# Substitutions in a nanobody designed against dihydrofolate reductase

Target, dihydrofolate reductase from Phycisphaerales: MATVLIAAMGLNRVIGREGDLPWHQPADLAHFKKLTLHHPVIMGRKTFESFEGTLPGRLNIVVTRNQEYRASGADVVASLESAIATGKKKQPKSDIYVAGGGEIYAQALTAADRIELTLIHAQPEGDAEFPGLPAGDFQVTQVRYREPDAANPLAMTFLTLERD

Starting nanobody (VHH): QVQLVESGGGSVQAGGSLRLSCAASGYTIKDYVMAWFRQAPGKGDERVAVIYVVLGVTNYADSVKGRFTISQDNAKNTVYLQMNSLKPEDTALYYCASRAVYSPGKLYDNWGQGTQVTVSS

Backbone model:
């Protein structure tokens, strides 16, 4: 069982603007669904709300310090540590995915075994970034380039990075 | 040249059912967020249902949850709203809309003309 960060970022490391993705790349979201389906998914409140609803076929775990926050179909917890513990308890054989936002990625990075990172070939404006990786901690083990098409106007590169 | 055209509205007695359709042309809806809105007399717009098939997500307004079902047939490029157990307060002009996943303020940029649903008591 691994802790896996899953993210898409621009070439400038931007991951969001005002709580939304700063691109229209549905193939990246299809990639996200394919990798996360049947796994626990940990996300901050803003990221959870950006999905317009609970992600079906996945254990949704929402991290927020707001004790009054309620989300039907999701487990709401106060910390990343509690989120990981919940995922391990409810799905002990599954990899646990961390889907952002920027603060949650930064907290999870030291515990991450793998990163599934999409590079969107653009430099969008934004107010949230993916954290810098410590030198030498991760190796790229898979690279897959995807050309733009009618539905996906930007090129993308899917990277798998593994610790060590 | 992008169009959304609704159909299936009409009059029905309380407790009845209607199925609304929203046919799209000029673009492929499978890659977009699709929604149904309604505007009752004297009220603002209310989003009653949303679907984004890429993520497998659907969601509903509390006022219709359990009674309405949104669905999408990508081969027909069409979104549906199945409305069951209709109440007089469901009387409204219903329209479909679409937006890209990224849309500042989550603004919908393509709208249909709407179809009238009237529920009599």
């Amino acid at each position: 069982m691994a802790t896996v960060l899953i993210a898409a970022m621009g070439l400038n490391r931007v991951i969001g603007r005002e709580g939304d993705l700063p691109w229209h790349q549905p193939a990246d979201l299809a990639h996200f669904k394919k990798l996360t389906l049947h796994h626990p998914v940990i996300m901050g409140r803003k990221t959870f709300e950006s999905f317009e609803g609970t992600l079906p076929g996945r254990l949704n775990i929402v991290v927020t310090r707001n004790q009054e926050y309620r989300a039907s179909g999701a487990d709401v917890v106060a910390s990343l540590e509690s989120a990981i513990a919940t995922g391990k308890k409810k799905q002990p054989k599954s990899d646990i995915y961390v889907a952002g936002g920027g603060e949650i990625y930064a907290q999870a990075l030291t515990a991450a075994d793998r990163i599934e990172l999409t590079l969107i070939h653009a430099q969008p404006e934004g107010d949230a970034e993916f954290p810098g990786l410590p030198a030498g901690d991760f190796q790229v083990t898979q690279v897959r380039y995807r050309e733009p098409d009618a539905a996906n106007p930007l090129a993308m590169t899917f990277l798998t990075l593994e610790r060590d | 040249q992008v169009q959304l055209v609704e159909s299936g509205g009409g009059s029905v007695q309380a407790g009845g059912s209607l199925r609304l359709s929203c046919a799209a042309s000029g673009y492929t809806i499978k890659d977009y967020v699709m929604a149904w809105f309604r505007q009752a007399p004297g009220k603002g717009d209310e989003r009653v249902a949303v679907i984004y098939v890429v993520l497998g997500v659907t969601n509903y307004a509390d006022s219709v949850k359990g009674r309405f079902t949104i669905s999408q047939d990508n081969a027909k490029n069409t979104v549906y709203l199945q409305m069951n157990s209709l109440k007089p307060e469901d009387t409204a002009l219903y329209y479909c809309a679409s937006r890209a996943v990224y849309s500042p303020g989550k603004l919908y940029d393509n709208w249909g003309q709407g179809t009238q649903v009237t529920v009599s008591s």

The site on the target included a loop running from Asp20 through Trp23 and His24, a helix bearing Pro26, Leu29, Ala30, Phe32 and Lys33, and a stretch from Phe51 to Arg58. In the starting nanobody, CDR3 lay along the loop, CDR1 met His24 and Pro26, and CDR2 covered the helix and the stretch beyond Phe51. The binder's Arg47 (framework) and Arg99 (CDR3) formed salt bridges with the target's Glu52.

All structures and effects on binding described here were computed, and none was measured. Residues are numbered sequentially along each chain, without an antibody numbering scheme. Each trial was made from the best design so far and compared with it.

## Trial 1: L55D

The binder's Leu55, in CDR2, was changed to aspartate. It had packed against the target's Leu29, Phe32 and Phe51, and its backbone had hydrogen-bonded to Arg58.

The predicted effect was strongly negative, and the starting design was retained. The variant could not be placed on the target with confidence. A carboxylate is costly to strip of water, and this hydrophobic patch probably offered little in return.

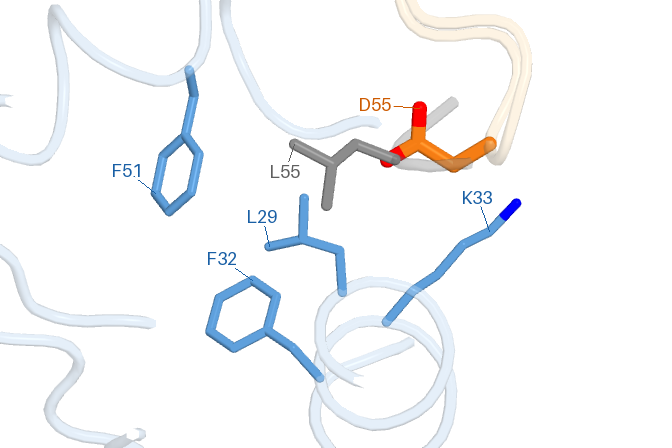
L55D overlaid on the earlier pose near the target's Leu29, Phe32, Lys33 and Phe51, with the old side chain in gray, the new one in orange and target residues in blue. Each close-up shows one of several predicted models, with close polar atoms joined by dashes; some don't hold up in repeat predictions, and the text doesn't count them.

## Trial 2: S103Y

Tyrosine replaced Ser103 in CDR3, which had only grazed the target's Asp20.

This was predicted to be very harmful and was dropped. No reliable pose emerged, and the serine's faint contact does not explain so large a loss.

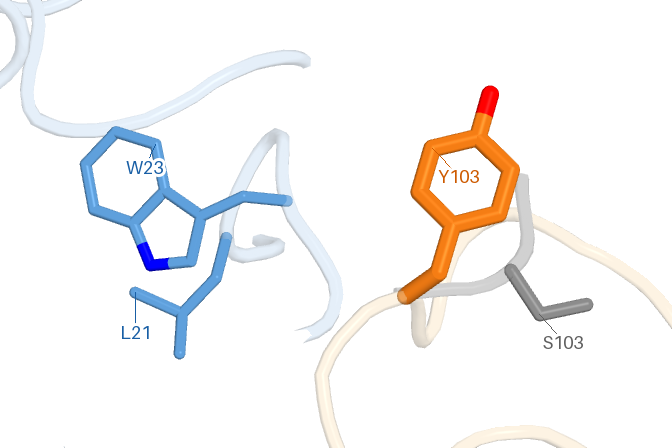
S103Y overlaid on the earlier pose, with the target's Leu21 and Trp23.

## Trial 3: A100D

Ala100 in CDR3, whose methyl group rested on the target's His24, became aspartate.

The substitution was predicted to be harmful, so alanine stayed. The variant's position on the target was uncertain. Aspartate holds its charge close to the backbone and has little nonpolar surface, which may have suited the histidine ring poorly.

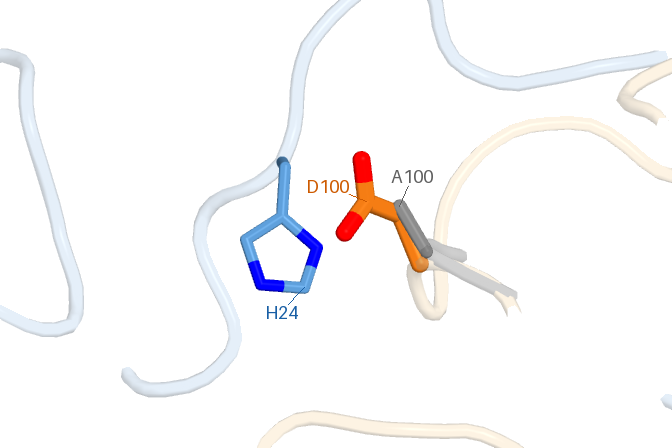
A100D overlaid on the earlier pose beside the target's His24.

## Trial 4: D31Q

In CDR1, Asp31 had packed against the target's Pro26 at the start of the helix. It was replaced by glutamine.

The predicted effect was negative and large, and the starting design remained the best so far. There was no dependable pose to inspect. Glutamine is longer and uncharged, so either the fit or the charge of the aspartate may have mattered.

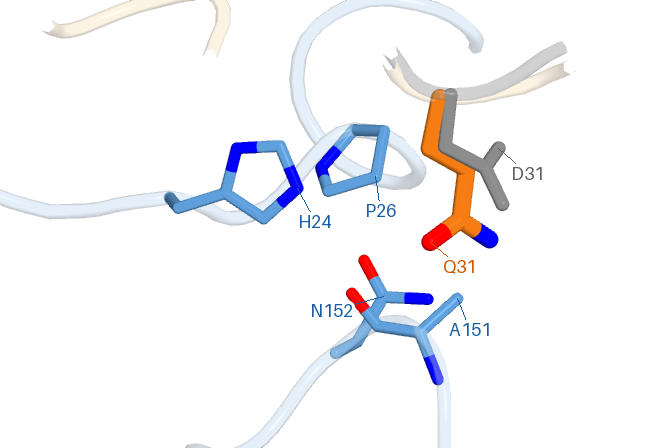
D31Q overlaid on the earlier pose among the target's His24, Pro26, Ala151 and Asn152.

## Trial 5: S103F

Ser103 in CDR3, with its light touch on the target's Asp20, was changed to phenylalanine.

The predicted effect was positive, and the variant became the best design so far. Phe103 made no consistent contact with the target in this design, so the contacts do not account for the gain. An influence on the shape of CDR3 is possible. Tyrosine differs only by a hydroxyl group yet had fared far worse, a reminder that similar aromatic residues need not be interchangeable.

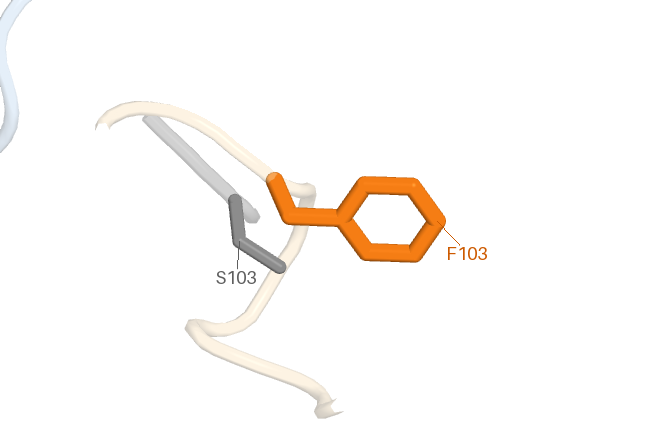
S103F, with no target residue close enough to be drawn.

## Trial 6: Y32N

Asparagine replaced the binder's Tyr32, a CDR1 residue that had packed against the target's His24.

This was predicted to be harmful, and the tyrosine was kept. Asn32 only brushed His24, and the binder's Tyr102 also lost its packing on the target's Pro22. A small amide probably could not cover the histidine as a broad ring did, and the disturbance seems to have spread to CDR3.

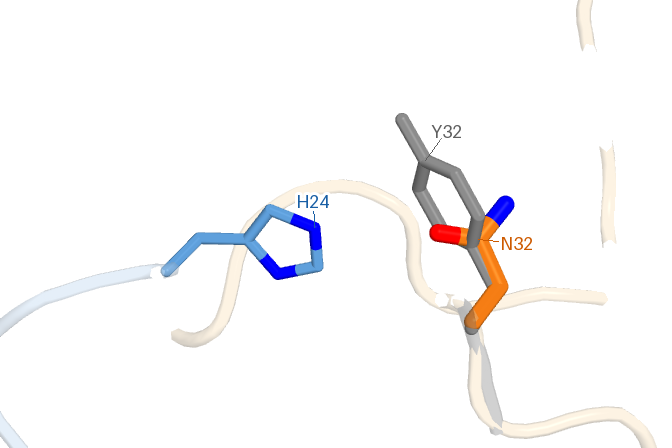
Y32N beside the target's His24.

## Trial 7: D31T, V57I and N59T

Three substitutions were made together. Asp31 in CDR1 had packed on the target's Pro26. In CDR2, Val57 had lain against the target's Glu52, Gly53 and Leu55, and Asn59 had hydrogen-bonded to the backbone of Glu52.

The combination was predicted to be very harmful, and none of it was carried forward. Its pose was unreliable, and the loss cannot be assigned to one substitution. Replacing Asp31 is a plausible contributor given trial 4, but the bulkier isoleucine or the removal of the asparagine could also have counted.

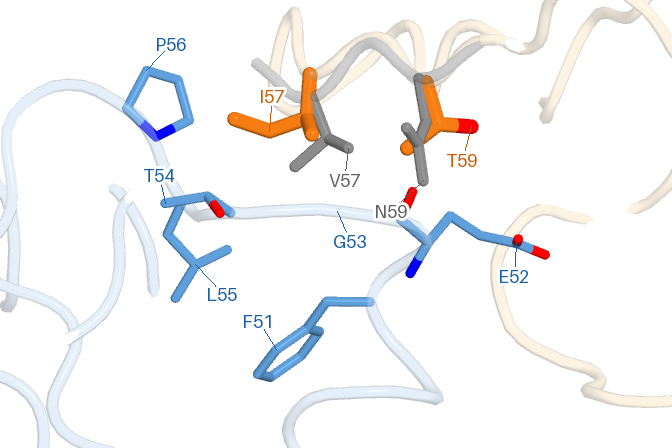
V57I and N59T overlaid on the earlier pose along the target's Phe51 to Pro56.

## Trial 8: Y52T

The binder's Tyr52, in CDR2, had packed against the target's Leu29. It was shortened to threonine.

The substitution was predicted to be helpful and joined S103F in the best design so far. Thr52 made only glancing contact with the target's Leu29 and Phe51, but its neighbors rearranged. The backbone of the binder's Val54 gained a hydrogen bond to Lys33, Val57 packed on Thr54, and Asn59 packed on Glu52. In exchange, Val54 left Pro26, and the binder's Leu55 lost both its packing on Phe32 and its hydrogen bond to Arg58. Removing the ring probably let CDR2 settle differently, in a way that outweighed those losses.

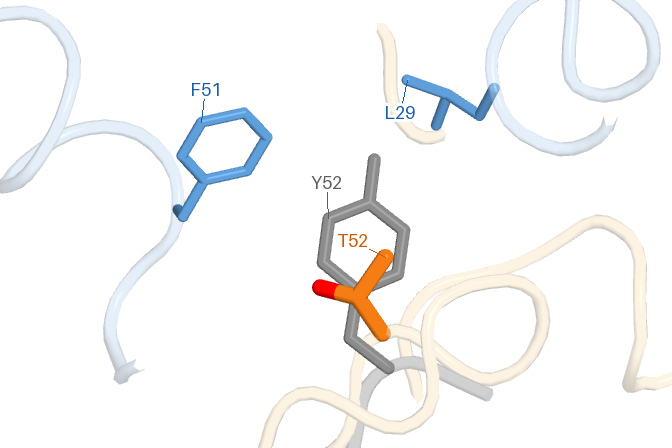
Y52T with the target's Leu29 and Phe51.

## Trial 9: G56D

Aspartate was introduced at Gly56 in CDR2, which had been in marginal contact with the target's Pro56.

The predicted effect was positive, and G56D was carried forward. Asp56 also did little more than graze Pro56, so direct contacts leave the gain unexplained. It may have restrained the loop or benefited from the positive charge of the target's nearby Lys33, although no salt bridge was seen.

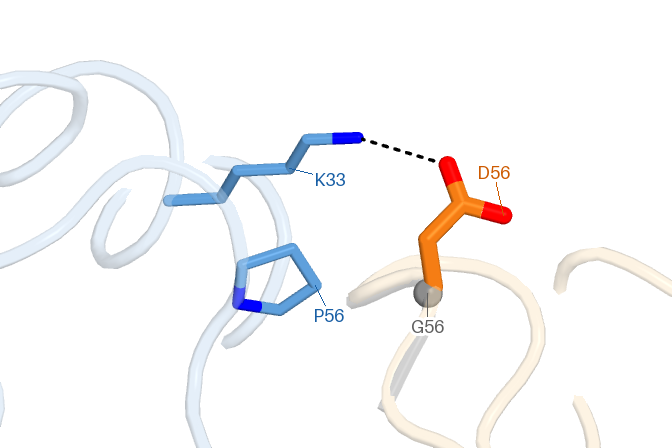
G56D near the target's Lys33 and Pro56.

## Trial 10: T52M

The binder's Thr52, lightly touching the target's Leu29 and Phe51, was changed to methionine.

Here the predicted effect was negative, so threonine stayed. Met52 packed on the target's Glu52, as did the binder's Val57. However, Val54 lost its backbone hydrogen bond to Lys33, and Val57 lost its packing on Thr54. Both contacts had arrived with Y52T, which suggests that a large side chain here, whether tyrosine or methionine, kept CDR2 from its preferred seating.

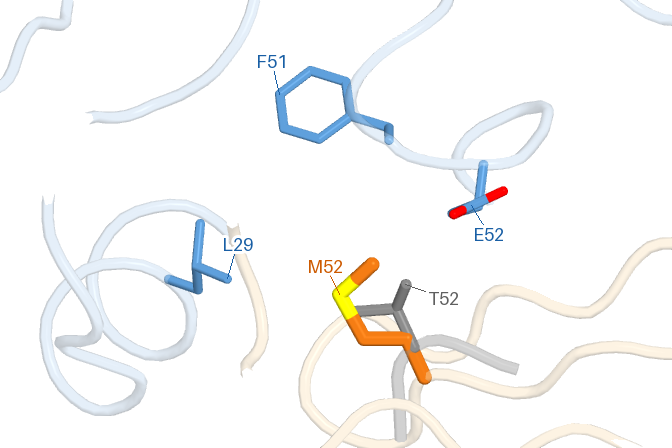
T52M with the target's Leu29, Phe51 and Glu52.

## Trial 11: A100E, Y102G and L107R

Three positions in CDR3 changed at once. Ala100 had packed on the target's His24, Tyr102 had lain across Pro22, Trp23 and His24, and Leu107 had made no lasting contact with the target.

Together they were predicted to be helpful, and all three entered the best design so far. Glu100 still packed on His24, Gly102 only skimmed Asp20, Leu21 and Trp23, and Arg107 had no stable target contact either. The binder's Val101 gained packing on Pro26.

No single substitution can take the credit. Glycine may have let CDR3 bend closer to the helix. Glutamate's extra methylene may have allowed packing on His24 with the charge held farther out than in A100D, though the surrounding sequence also differed.

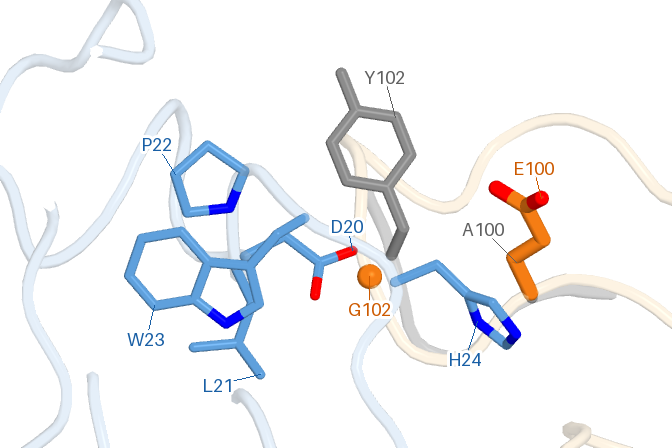
Y102G and A100E along the target's Asp20 to His24.

## Trial 12: D31S, L55G and P104F

This trial altered each CDR. The binder's Asp31 had by then packed on the target's Pro26 and Ala151, its Leu55 had packed on Leu29 and Phe51, and its Pro104 had just reached Asp20.

The predicted effect was strongly negative, and the set was discarded. No convincing complex was obtained. Glycine removed the leucine's hydrophobic side chain, and serine displaced an aspartate that had already proved sensitive. Either could explain the result, and P104F was not tested separately.

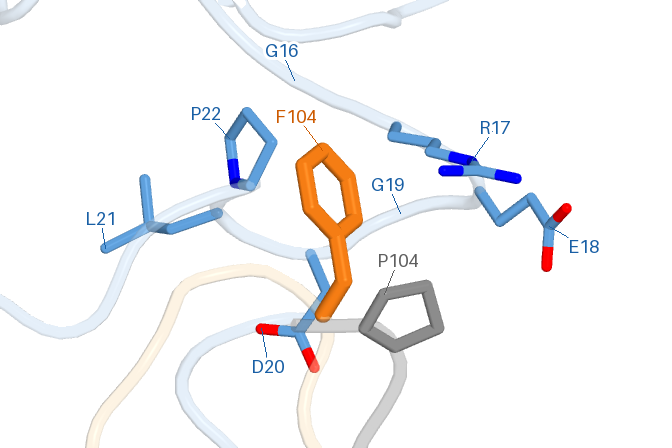
P104F overlaid on the earlier pose near the target's Gly16 to Pro22.

## Trial 13: V57T

Val57 in CDR2, which packed against the target's Gly53, Thr54 and Leu55, was exchanged for the similarly shaped threonine.

The substitution was predicted to be harmless but brought no clear gain, so valine was retained. Thr57 still packed on the target's Gly53 and Leu55 and hydrogen-bonded to the backbone of Phe51, while the binder's Lys106 gained a salt bridge with Asp20. The new polar contacts may only have offset the lost packing on Thr54 and the cost of shedding water.

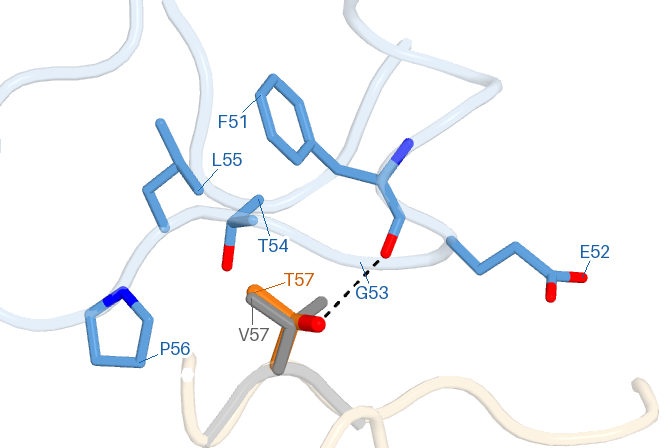
V57T along the target's Phe51 to Pro56.

## Trial 14: V54L

Leucine replaced Val54 in CDR2. The valine had packed on the target's Leu29 and Ala30, with its backbone hydrogen-bonded to Lys33.

The predicted effect was neutral, and the best design so far was unchanged. Leu54 preserved all these contacts. Elsewhere, the binder's Leu55 gained packing on Lys33 and Lys106 formed a salt bridge with Asp20, while Asp31 lost touch with Ala151. This face of the helix apparently accommodated either aliphatic residue without rewarding the extra carbon.

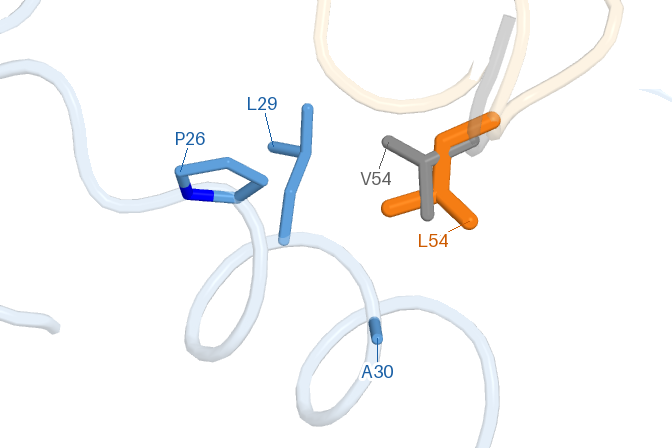
V54L with the target's Pro26, Leu29 and Ala30.

## Trial 15: G102A

Gly102 in CDR3, in faint contact with the target's Asp20, Leu21 and Trp23, was changed to alanine.

Adding this methyl group was predicted to be harmful, and glycine stayed. Ala102 touched Leu21, Trp23 and His24 only lightly. The loop may have needed glycine's backbone freedom in this design, or alanine may have restricted it without supplying the packing that tyrosine once had.

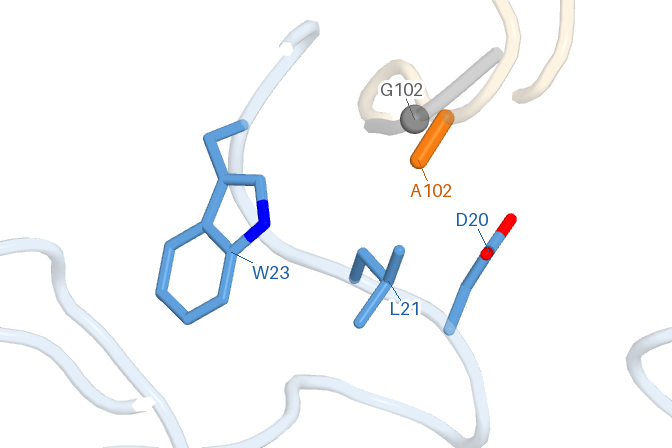
G102A near the target's Asp20, Leu21 and Trp23.

## Trial 16: P104Y

Tyrosine replaced Pro104, a CDR3 residue that had scarcely met the target's Asp20.

This was predicted to be harmless, with no real advantage, and was not adopted. Tyr104 packed against the target's Pro22, a contact that perhaps only made up for the loss of proline's rigidity. The tolerance for a ring here suggests that P104F was not the main cause of the loss in trial 12.

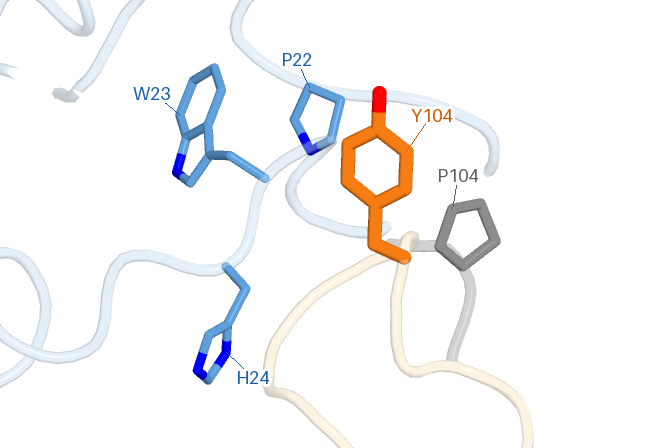
P104Y near the target's Pro22, Trp23 and His24, with the old binder overlaid on the new pose.

## Trial 17: D31P

Asp31 in CDR1, packed against the target's Pro26 and Ala151, was changed to proline.

A large negative effect was predicted, and the aspartate was kept. The variant had no well-defined pose. Proline removes both the charge and the backbone NH and may have distorted CDR1. Since glutamine had also fared badly, something specific to aspartate probably mattered, though its packing contacts do not reveal what.

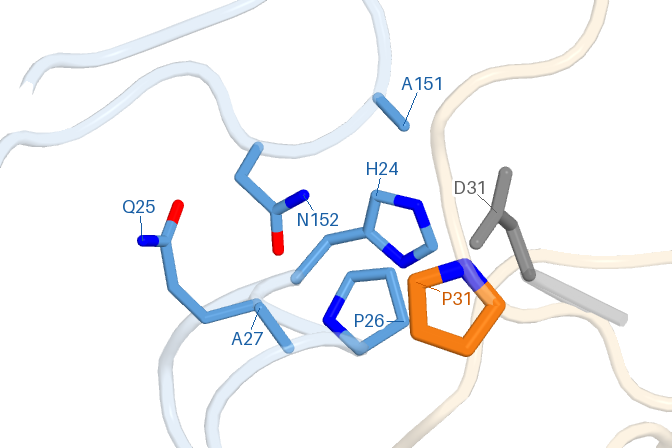
D31P overlaid on the earlier pose near the target's His24 to Ala27, Ala151 and Asn152.

## The final design

The best design overall came from trial 11 and carried Y52T, G56D, A100E, Y102G, S103F and L107R.

Final nanobody: QVQLVESGGGSVQAGGSLRLSCAASGYTIKDYVMAWFRQAPGKGDERVAVITVVLDVTNYADSVKGRFTISQDNAKNTVYLQMNSLKPEDTALYYCASREVGFPGKRYDNWGQGTQVTVSS

It was predicted to bind far better than the starting design, and its interface was modelled with confidence. In this complex, the binder's Phe103 packed on the target's Pro22 and formed a backbone-to-backbone hydrogen bond with Leu21, contacts it had lacked when first introduced.

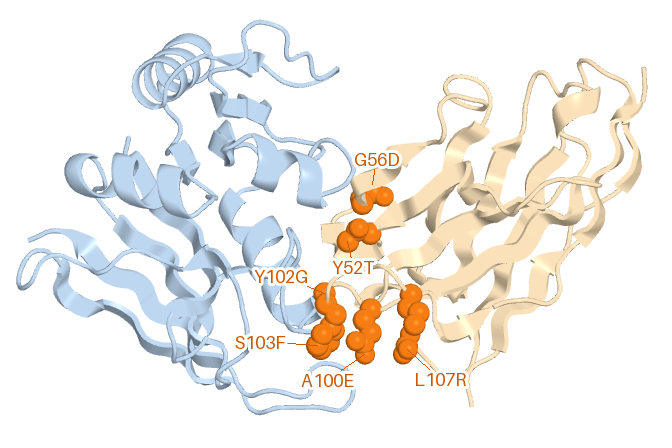
The whole final complex, with the target in pale blue, the binder in pale orange and the side chains that differ from the start as orange spheres.

## What this target wants from a binder

The predictions favored hydrophobic cover for the target's Leu29, Ala30 and Phe51, supplied by valine or leucine at binder position 54 and leucine at 55. Around these, CDR2 did best with a small threonine at 52 and aspartate at 56, and it accepted valine or threonine at 57. The target's Glu52 was met by the binder's Arg47 and Arg99, although neither was varied.

The target's His24 anchored the other side, surrounded by the binder's Tyr32, Glu100 and Val101, the last also providing a backbone hydrogen bond. The predictions favored keeping the aromatic ring at 32 and the aspartate at 31, since every variant lacking Asp31 did far worse. In the final CDR3, they favored glycine over alanine at 102, beside phenylalanine at 103, while 104 tolerated proline or tyrosine.

The substitutions to avoid, by these predictions, were aspartate at 55 or 100, bulky residues at 52, a small amide at 32 and tyrosine at 103. Added contacts alone were a poor guide, as several brought no predicted gain, whereas trimming position 52 appeared to help the whole of CDR2 fit the target.